# A Nanobody on a Helical Bacterial Surface: A Case Study in Side-Chain Fit

## The surface under the binder

The target was a bacterial CsbD family protein, and the sequence used may be one domain of it. The binder, a nanobody, covered a largely helical face with a greasy center. There the target's Tyr49, Ala60, Ile61 and Ala64 lay close to Trp23 and Ile56, which sit in loops. Charged residues ringed this patch: Glu22, Arg25, Glu54, Asp63 and Arg67.

Target sequence: MGTTPNRLETHWPLLRSRILQEWKRLSADDLDRTGMQFDQLVHLIRTRYGGRVEIIQEAAIRDALNRILQEIET

Starting binder sequence: QVQLQESGGGLVQPGGSLRLSCAASGTTSSFNFMGWYRQAPGKERELVASIAYGGNTVYAESVEGRFTISRDNVKNTLYLQMNSLKPEDTAMYYCRDIFHDSWGQGTQVTVSS

A model of the two together, with the target as the first chain:
């Protein structure tokens, strides 16, 4: 699949800080290991928040990330 | 900080309906993934339904087809429409901002047997 320019790389310093505020179960090391790749970040969040009690859909994670990016870009 | 306030609980006969509301305050990014949970006396708290900002929903099997979760993104308000209520639905119902791990104080729902 072709990709558009990576928005995570463009905004990483501010995005990284916002992600740590939004998802308290993530560490800074976890985020740095994603390599600023969108699918890796989605997988990380799903893994840390997944489980029977906390049924997580990837769409909810993508929605949250896109809203944060939109706030940063505006 | 995120504040969540539930309302709409009460006493209802089996087969009746109730609509719960949860008023949320905070930034819009703080309400990306919301849910209703419930806890009956002596039992663990359980997920009833969840909804993403974009509208995708998940329901517990025990309530599917009877309960409907919805949200108003302008008012930052979460709703739970509860139809065909059963005594087994009796519990304290909690609103939650799942990604922030924030909880409301709860509203009691009692369905008489």
């Amino acid at each position: 699949m072709g990709t558009t320019p990576n928005r995570l790389e463009t905004h990483w310093p501010l995005l990284r800080s916002r992600i740590l505020q939004e998802w308290k179960r993530l560490s800074a090391d976890d985020l740095d290991r994603t390599g600023m790749q969108f699918d890796q970040l989605v997988h990380l969040i799903r893994t840390r928040y997944g489980g029977r009690v906390e049924i997580i859909q990837e769409a909810a994670i993508r929605d949250a990330l896109n809203r944060i990016l939109q706030e940063i870009e505006t | 900080q995120v504040q969540l306030q539930e309302s709409g609980g009460g006493l209802v006969q089996p087969g009746g309906s109730l609509r719960l509301s949860c008023a949320a305050s905070g930034t819009t990014s703080s309400f990306n993934f919301m849910g209703w949970y419930r806890q009956a006396p002596g039992k663990e708290r359980e997920l009833v339904a969840s909804i993403a900002y974009g509208g995708n929903t998940v329901y517990a099997e025990s309530v599917e087809g009877r309960f409907t979760i919805s949200r108003d993104n302008v008012k930052n308000t979460l709703y739970l429409q509860m139809n065909s209520l059963k005594p087994e639905d009796t519990a304290m119902y909690y609103c939650r901002d799942i990604f922030h791990d924030s909880w409301g104080q709860g509203t009691q729902v009692t369905v008489s047997s």

Binder residues are numbered sequentially along the chain, not by an antibody scheme. In the starting design, CDR3 placed Phe99 on the greasy center, while Arg96 and Asp101 paired with the target's Glu54 and Arg25. CDR1 and CDR2 covered the rest.

The structures and the changes in binding described here were all computed; none was measured. Each trial altered the working design, meaning the best design so far.

## The CDR3 acid and the edge of CDR1

Trial 1 took up Asp101, near the end of CDR3. If Asp101 was swapped to Asn, binding was predicted to go down sharply. The original acid formed a salt bridge with the target's Arg25. Asn is similar in size but carries no charge, so losing that attraction probably mattered. The model could not place the new side chain reliably, which leaves its contacts unknown. Asp101 stayed.

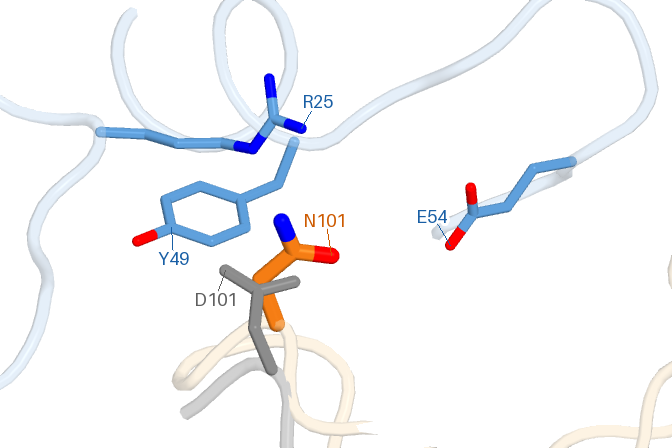
Close-up of Asp101 to Asn, with the old side chain gray, the new one orange, and the target's Arg25, Tyr49 and Glu54 blue. Here and below, any dashes link polar atoms that lie close in one sampled model; the text goes by what most predictions agree on, which may be fewer bonds.

Trial 2 moved to the start of CDR1. Think of Thr28 to Asp as a neutral swap for predicted binding. Thr28 had no lasting contact with the target; Asp28 settled against the target's Gln21, while the binder's Val58 lost its contact with Ile55. Gln21 is uncharged, so the new acid probably had little to gain from it. The working design kept Thr28.

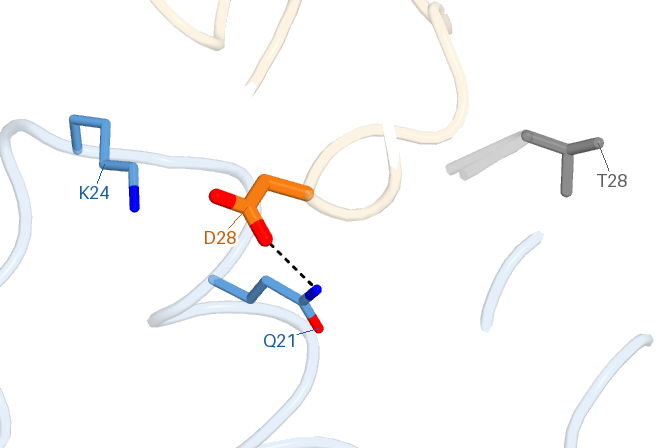
Close-up of Thr28 to Asp, with the old binder laid onto the new pose and the target's Gln21 and Lys24 shown.

Trial 3 returned to the CDR3 acid. The Asp101 to Tyr variant was predicted to be a far weaker binder than the working design. Tyr is large and aromatic but, like Asn, has no negative charge to offer the target's Arg25, and that shared lack may explain both results. Again the new side chain had no dependable modelled position. Asp101 was retained.

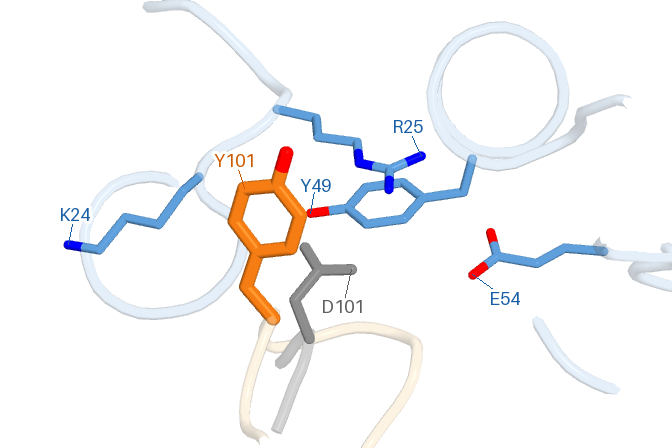
Close-up of Asp101 to Tyr, with the target's Lys24, Arg25, Tyr49 and Glu54.

## The greasy center and the loops around it

Trial 4 paired two swaps, one in CDR2 and one in CDR3. If Tyr53 was changed to His and Phe99 to Met together, binding was predicted to go down. Tyr53 had rested on the target's Arg67, and Phe99 had filled the patch formed by Trp23, Tyr49, Ala60, Ile61 and Ala64. Both replacements gave up a larger aromatic side chain, a plausible cost, but neither was placed with confidence and the pair cannot be separated. Neither was carried forward.

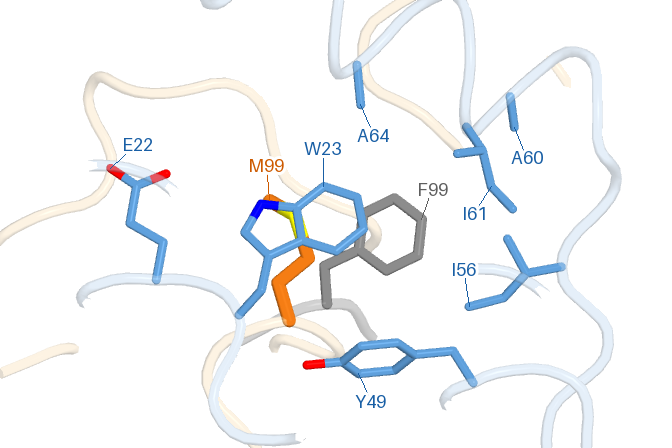
Close-up of Phe99 to Met, with the target's Glu22, Trp23, Tyr49, Ile56, Ala60, Ile61 and Ala64.

Trial 5 concerned the middle of CDR1. Think of Asn32 to Leu as an upgrade to predicted binding. Asn32 had touched the target's Ala64 and hydrogen-bonded to Arg67. Leu32 gave up that bond but spread over Glu22, Ala64, Arg67 and Ile68. The wider nonpolar contact probably repaid the lost polar one. The swap joined the working design.

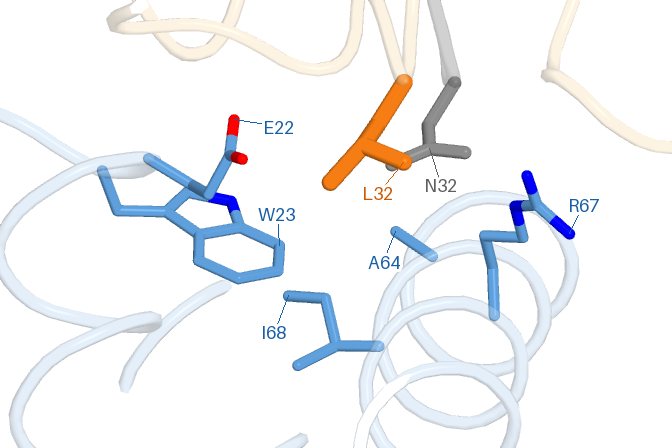
Close-up of Asn32 to Leu, with the target's Glu22, Trp23, Ala64, Arg67 and Ile68.

Trial 6 put a large side chain at the CDR2 turn. The Gly54 to Phe variant was predicted to be no different from the working design in binding. The backbone at position 54 kept its hydrogen bond to the target's Asp63, and the new ring lay against Asp63, Asn66 and Arg67. Meanwhile the binder's Ser30 exchanged hydrogen bonds with Arg18 and Glu22 for one with Glu71. Those losses may have offset the ring's gains. Gly54 stayed for the time being.

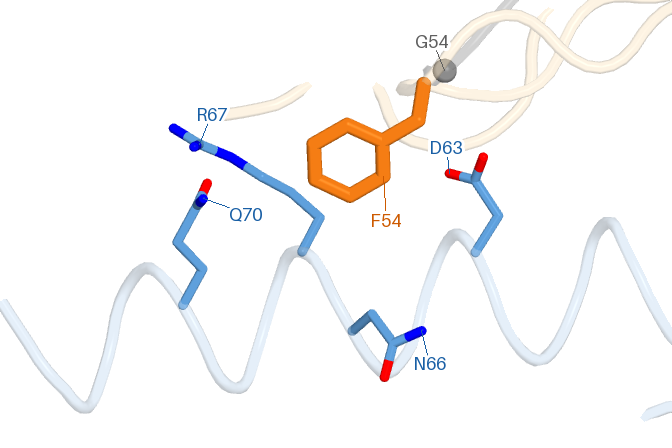
Close-up of Gly54 to Phe, with the target's Asp63, Asn66, Arg67 and Gln70.

Trial 7 enlarged the aromatic residue of CDR3. If Phe99 was swapped to Trp, binding was predicted to go up. Phe99 already touched Trp23, Tyr49, Ile56, Ile61 and Ala64 on the target, and its backbone hydrogen-bonded to Tyr49. Trp99 kept all of this and added Ile45 and Ala60. A larger aromatic surface probably filled the greasy center more fully. Trp99 was carried forward.

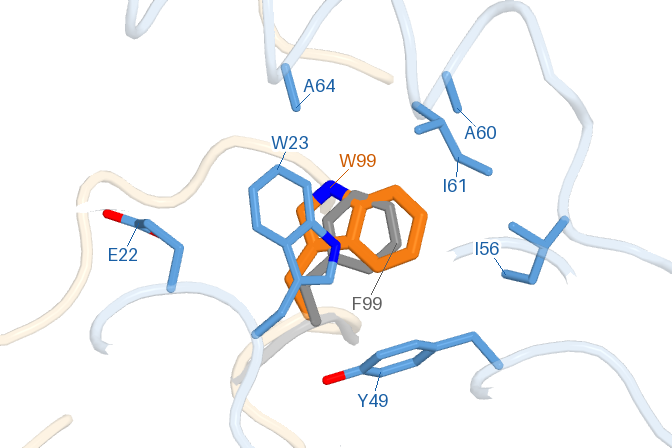
Close-up of Phe99 to Trp, with the target's Glu22, Trp23, Tyr49, Ile56, Ala60, Ile61 and Ala64.

## The CDR3 tail and the CDR2 turn

Trial 8 tested the neighbor of Trp99. Think of His100 to Gln as a neutral swap for predicted binding. His100 had leaned on the target's Lys24, whereas Gln100 turned to Glu22. Around it, Trp99 also reached Glu22, but Thr28 and Ser30 lost hydrogen bonds. One modest polar contact seems to have replaced another. His100 was kept.

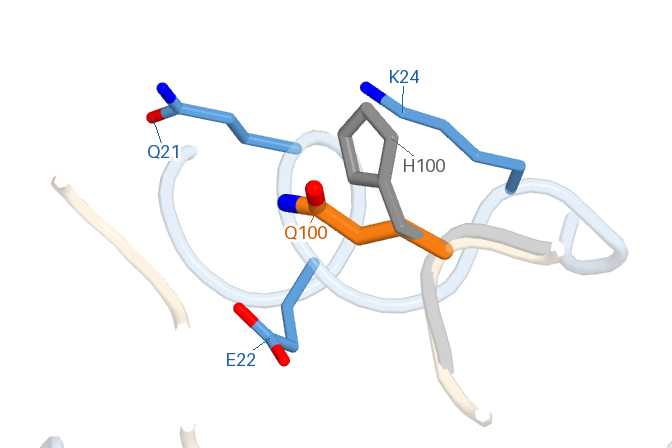
Close-up of His100 to Gln, with the target's Gln21, Glu22 and Lys24.

Trial 9 combined a CDR1 swap with a second attempt at the CDR2 turn. The variant with Phe33 to Leu and Gly54 to Phe was predicted to be a stronger binder than the working design. Leu33 kept the contact with the target's Ala60 but lost Ile56. Phe54 again covered Asp63, Asn66 and Arg67 while its backbone bond to Asp63 held, and the binder's Tyr37 gained a hydrogen bond to the target's Glu54. Phe54 alone had been neutral before Trp99 was present, so the gain may come from Leu33, the pairing or the new setting. Both swaps were carried forward.

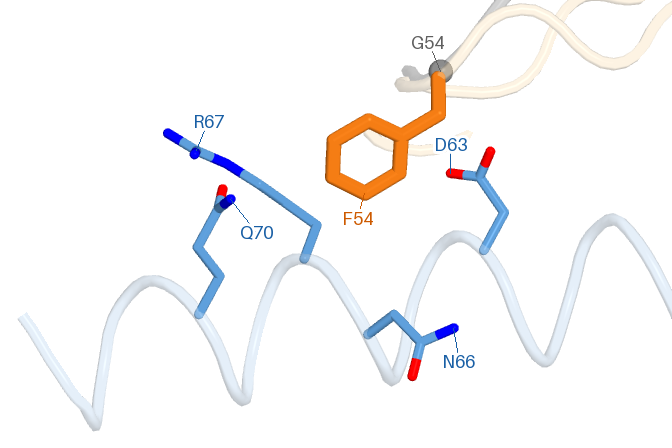
Close-up of Gly54 to Phe, with the target's Asp63, Asn66, Arg67 and Gln70.

## Position 32 and its CDR2 neighbors

Trial 10 changed CDR1 and the end of CDR2 at once. If Leu32 was returned to Asn and Val58 became Asp, binding was predicted to go down sharply. Asn32 held no lasting contact, where Leu32 had covered four target residues. Asp58 hydrogen-bonded to the target's Gln57 but lost Ile55. Swapping two nonpolar side chains for polar ones probably weakened the greasy contact, though this trial alone cannot divide the loss. Neither swap was kept.

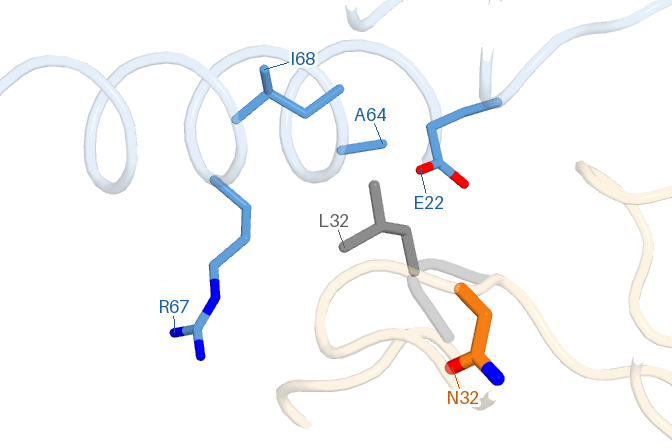
Close-up of Leu32 to Asn, with the target's Glu22, Ala64, Arg67 and Ile68.

Trial 11 shortened a polar side chain in CDR2. Think of Asn56 to Ser as a neutral swap for predicted binding. Asn56 had hydrogen-bonded to the target's Gln57; Ser56 made only a slight contact with Asp63, and Tyr37 lost its bond to Glu54. These polar contacts probably contributed little on balance. Asn56 remained.

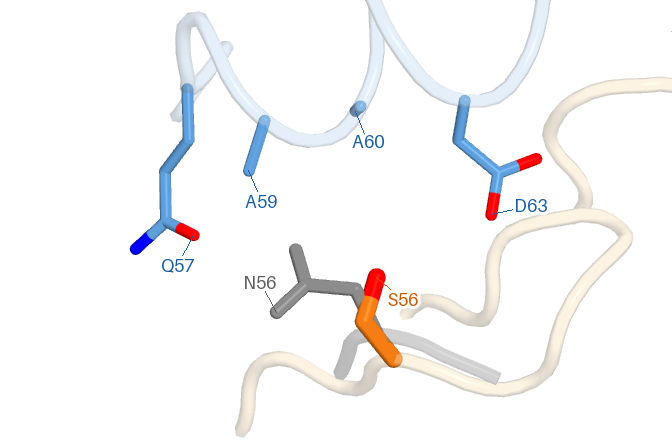
Close-up of Asn56 to Ser, with the target's Gln57, Ala59, Ala60 and Asp63.

Trial 12 kept position 32 nonpolar but made it aromatic. The Leu32 to Phe variant was predicted to be a far weaker binder than the working design. Phe32 touched the same four target residues as Leu32: Glu22, Ala64, Arg67 and Ile68. The one recorded loss was the hydrogen bond between the binder's Tyr53 and Arg67. The bulkier ring may have disturbed its surroundings, but the contacts do not fully explain so large a drop. Leu32 stayed.

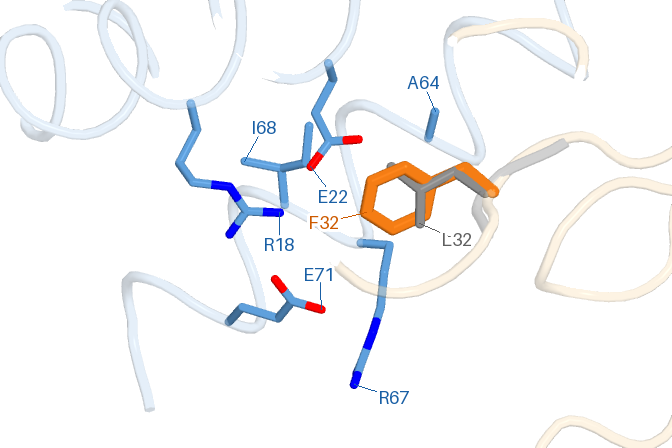
Close-up of Leu32 to Phe, with the target's Arg18, Glu22, Ala64, Arg67, Ile68 and Glu71.

Trial 13 added a hydroxyl in CDR2. If Ala52 was swapped to Ser, binding was predicted to stay put. Ala52 already rested on the target's Asp63, and Ser52 added a hydrogen bond to it. Since the backbone of Phe54 also bonded to Asp63, the extra bond may have been redundant. Ala52 was kept.

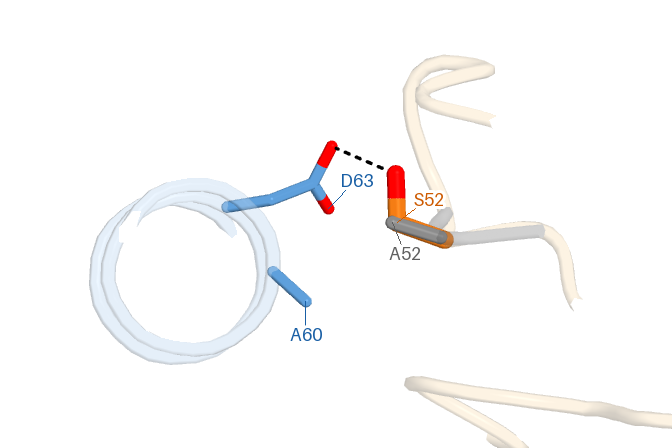
Close-up of Ala52 to Ser, with the target's Ala60 and Asp63.

Trial 14 joined a CDR1 swap to one in CDR3. Think of Leu32 to Lys with Arg96 to Ile as a large downgrade to predicted binding. Neither new side chain held a lasting contact. Leu32's nonpolar coverage was gone, and so was Arg96's salt bridge with the target's Glu54. Both losses could plausibly hurt, but the pair leaves their shares open. Neither was adopted.

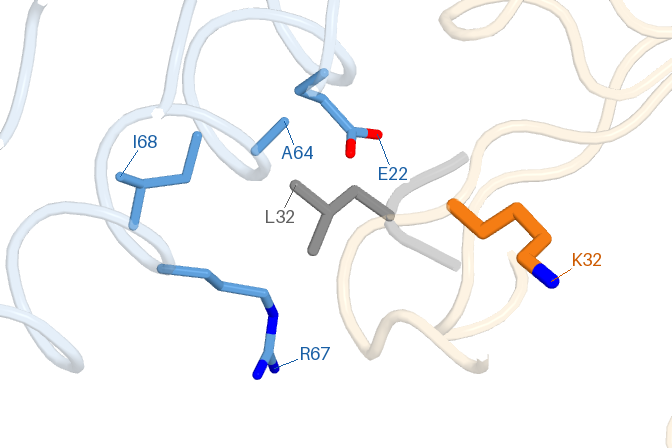
Close-up of Leu32 to Lys, with the target's Glu22, Ala64, Arg67 and Ile68.

## The rim, and the center revisited

Trial 15 placed a charge late in CDR2. The Thr57 to Lys variant was predicted to be no different from the working design in binding. Neither Thr57 nor Lys57 held a lasting contact, so the new charge probably had no close partner. Elsewhere, the binder's Glu44 gained a salt bridge with the target's Arg52, without a predicted benefit. Thr57 stayed.

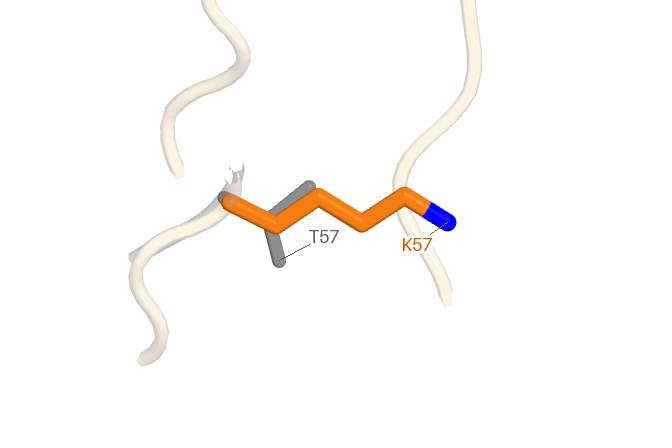
Close-up of Thr57 to Lys, with no target residue close enough to be drawn.

Trial 16 tested one CDR1 swap from Trial 14 by itself. If Leu32 was swapped to Lys, binding was predicted to go down sharply. Lys32 still touched Glu22, Ala64, Arg67 and Ile68, and even formed salt bridges with the target's Glu22 and Glu71, but it also sat near the like-charged Arg18. The cost of placing a charge in partly greasy surroundings probably outweighed those bridges. This swap was therefore enough for a large predicted loss without any change at Arg96. Leu32 remained.

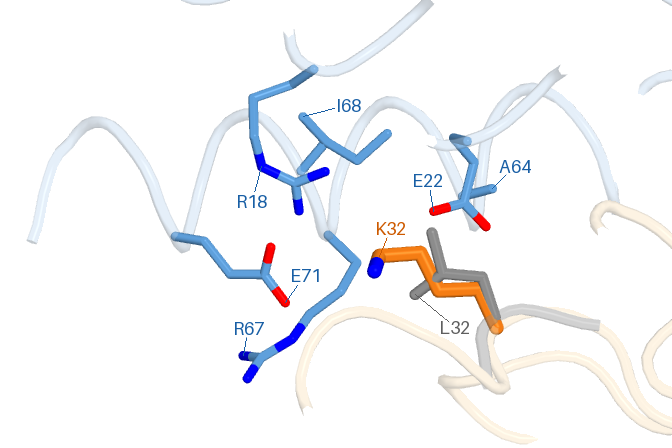
Close-up of Leu32 to Lys, with the target's Arg18, Glu22, Ala64, Arg67, Ile68 and Glu71.

Trial 17 paired a CDR1 swap with Val58 to Asp. Think of Phe31 to Ala with Val58 to Asp as a neutral combination for predicted binding. Position 31 had no lasting contact before or after. Asp58 lost Val58's packing on the target's Ile55 and only grazed Gln57, so that contact was probably worth little. This also suggests that Asn32 caused most of the loss in Trial 10. Neither swap was kept.

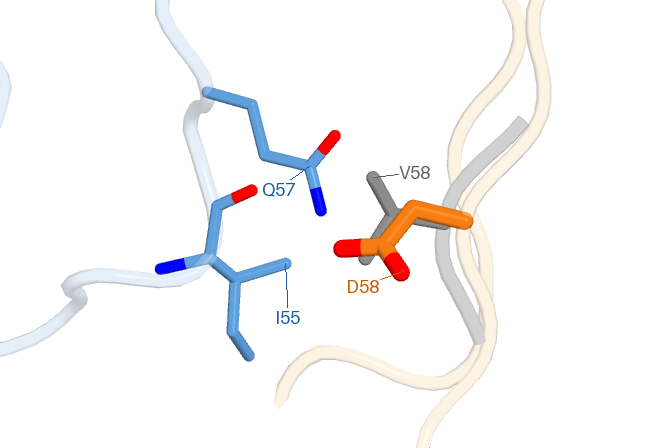
Close-up of Val58 to Asp, with the target's Ile55 and Gln57.

Trial 18 enlarged the residue before Trp99. The Ile98 to Tyr variant was predicted to be no different from the working design in binding. Ile98 had only brushed the target's Tyr49 and Ile56; Tyr98 lay firmly on Ile56. New hydrogen bonds from Ser29 and Ser30 were matched by lost contacts at Leu47, Val58 and Trp99, so gains and losses may have balanced. Ile98 stayed.

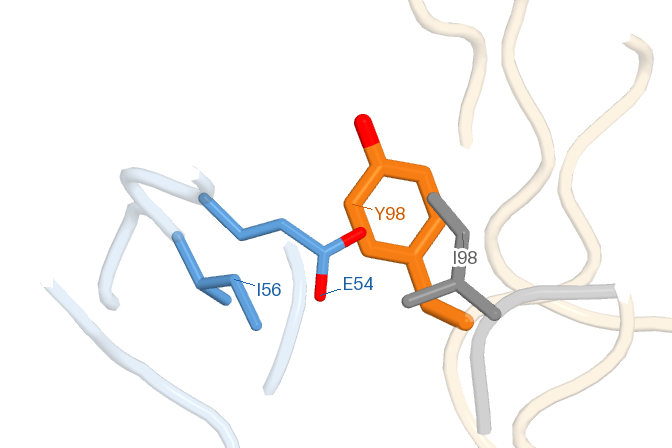
Close-up of Ile98 to Tyr, with the target's Glu54 and Ile56.

Trial 19 tried an aromatic residue late in CDR2. If Thr57 was swapped to Tyr, binding was predicted to stay put. Tyr57, like Thr57, held no lasting contact with the target, so its added size probably had nothing to work on. Thr57 was kept.

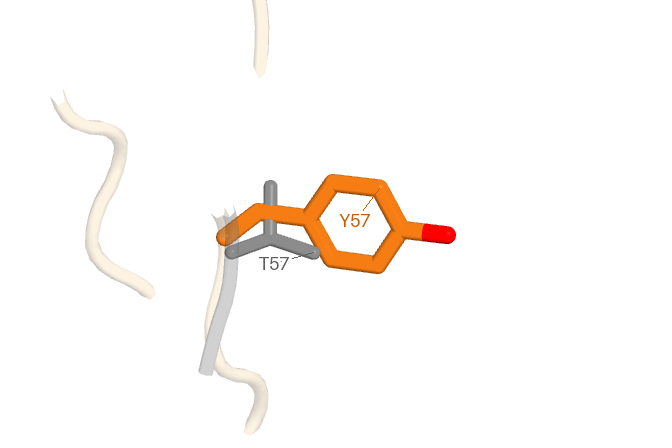
Close-up of Thr57 to Tyr, with no target residue close enough to be drawn.

## The finished interface

The best design was the one set in Trial 9, carrying Leu32, Leu33, Phe54 and Trp99. It was predicted to bind far better than the starting design, with moderate confidence in its modelled interface.

Final binder sequence: QVQLQESGGGLVQPGGSLRLSCAASGTTSSFLLMGWYRQAPGKERELVASIAYFGNTVYAESVEGRFTISRDNVKNTLYLQMNSLKPEDTAMYYCRDIWHDSWGQGTQVTVSS

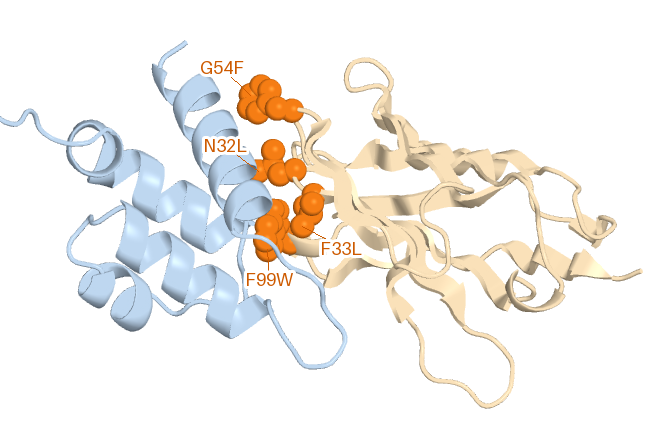
The whole final complex, with the target pale blue, the binder pale orange, and the side chains that differ from the start shown as orange spheres.

## What this target wants from a binder

The predictions favor a large aromatic side chain at position 99, where Trp covered the target's greasy center more fully than Phe. At position 32 they favor Leu: Asn and Lys were too polar, and Phe, though nonpolar, was also predicted to be far worse. Touching the right residues was not enough there; size and polarity both had to suit.

They also favor keeping Asp101 opposite the target's Arg25, since neither uncharged replacement was tolerated. Arg96 makes a sensible partner for Glu54, but it was never tested alone. Leu33 and Phe54 are favored as a pair, with their separate shares unresolved. Tyr53 is worth keeping for its contacts with Arg67, though its only test was also a paired one.

Positions 28, 52, 56, 57, 98 and 100 appeared tolerant of the swaps tried, and Val58 to Asp was tolerated alongside Phe31 to Ala. Above all, the predictions advise against polar or charged side chains at position 32, against removing the acid at 101, and against counting each new hydrogen bond or salt bridge as a gain.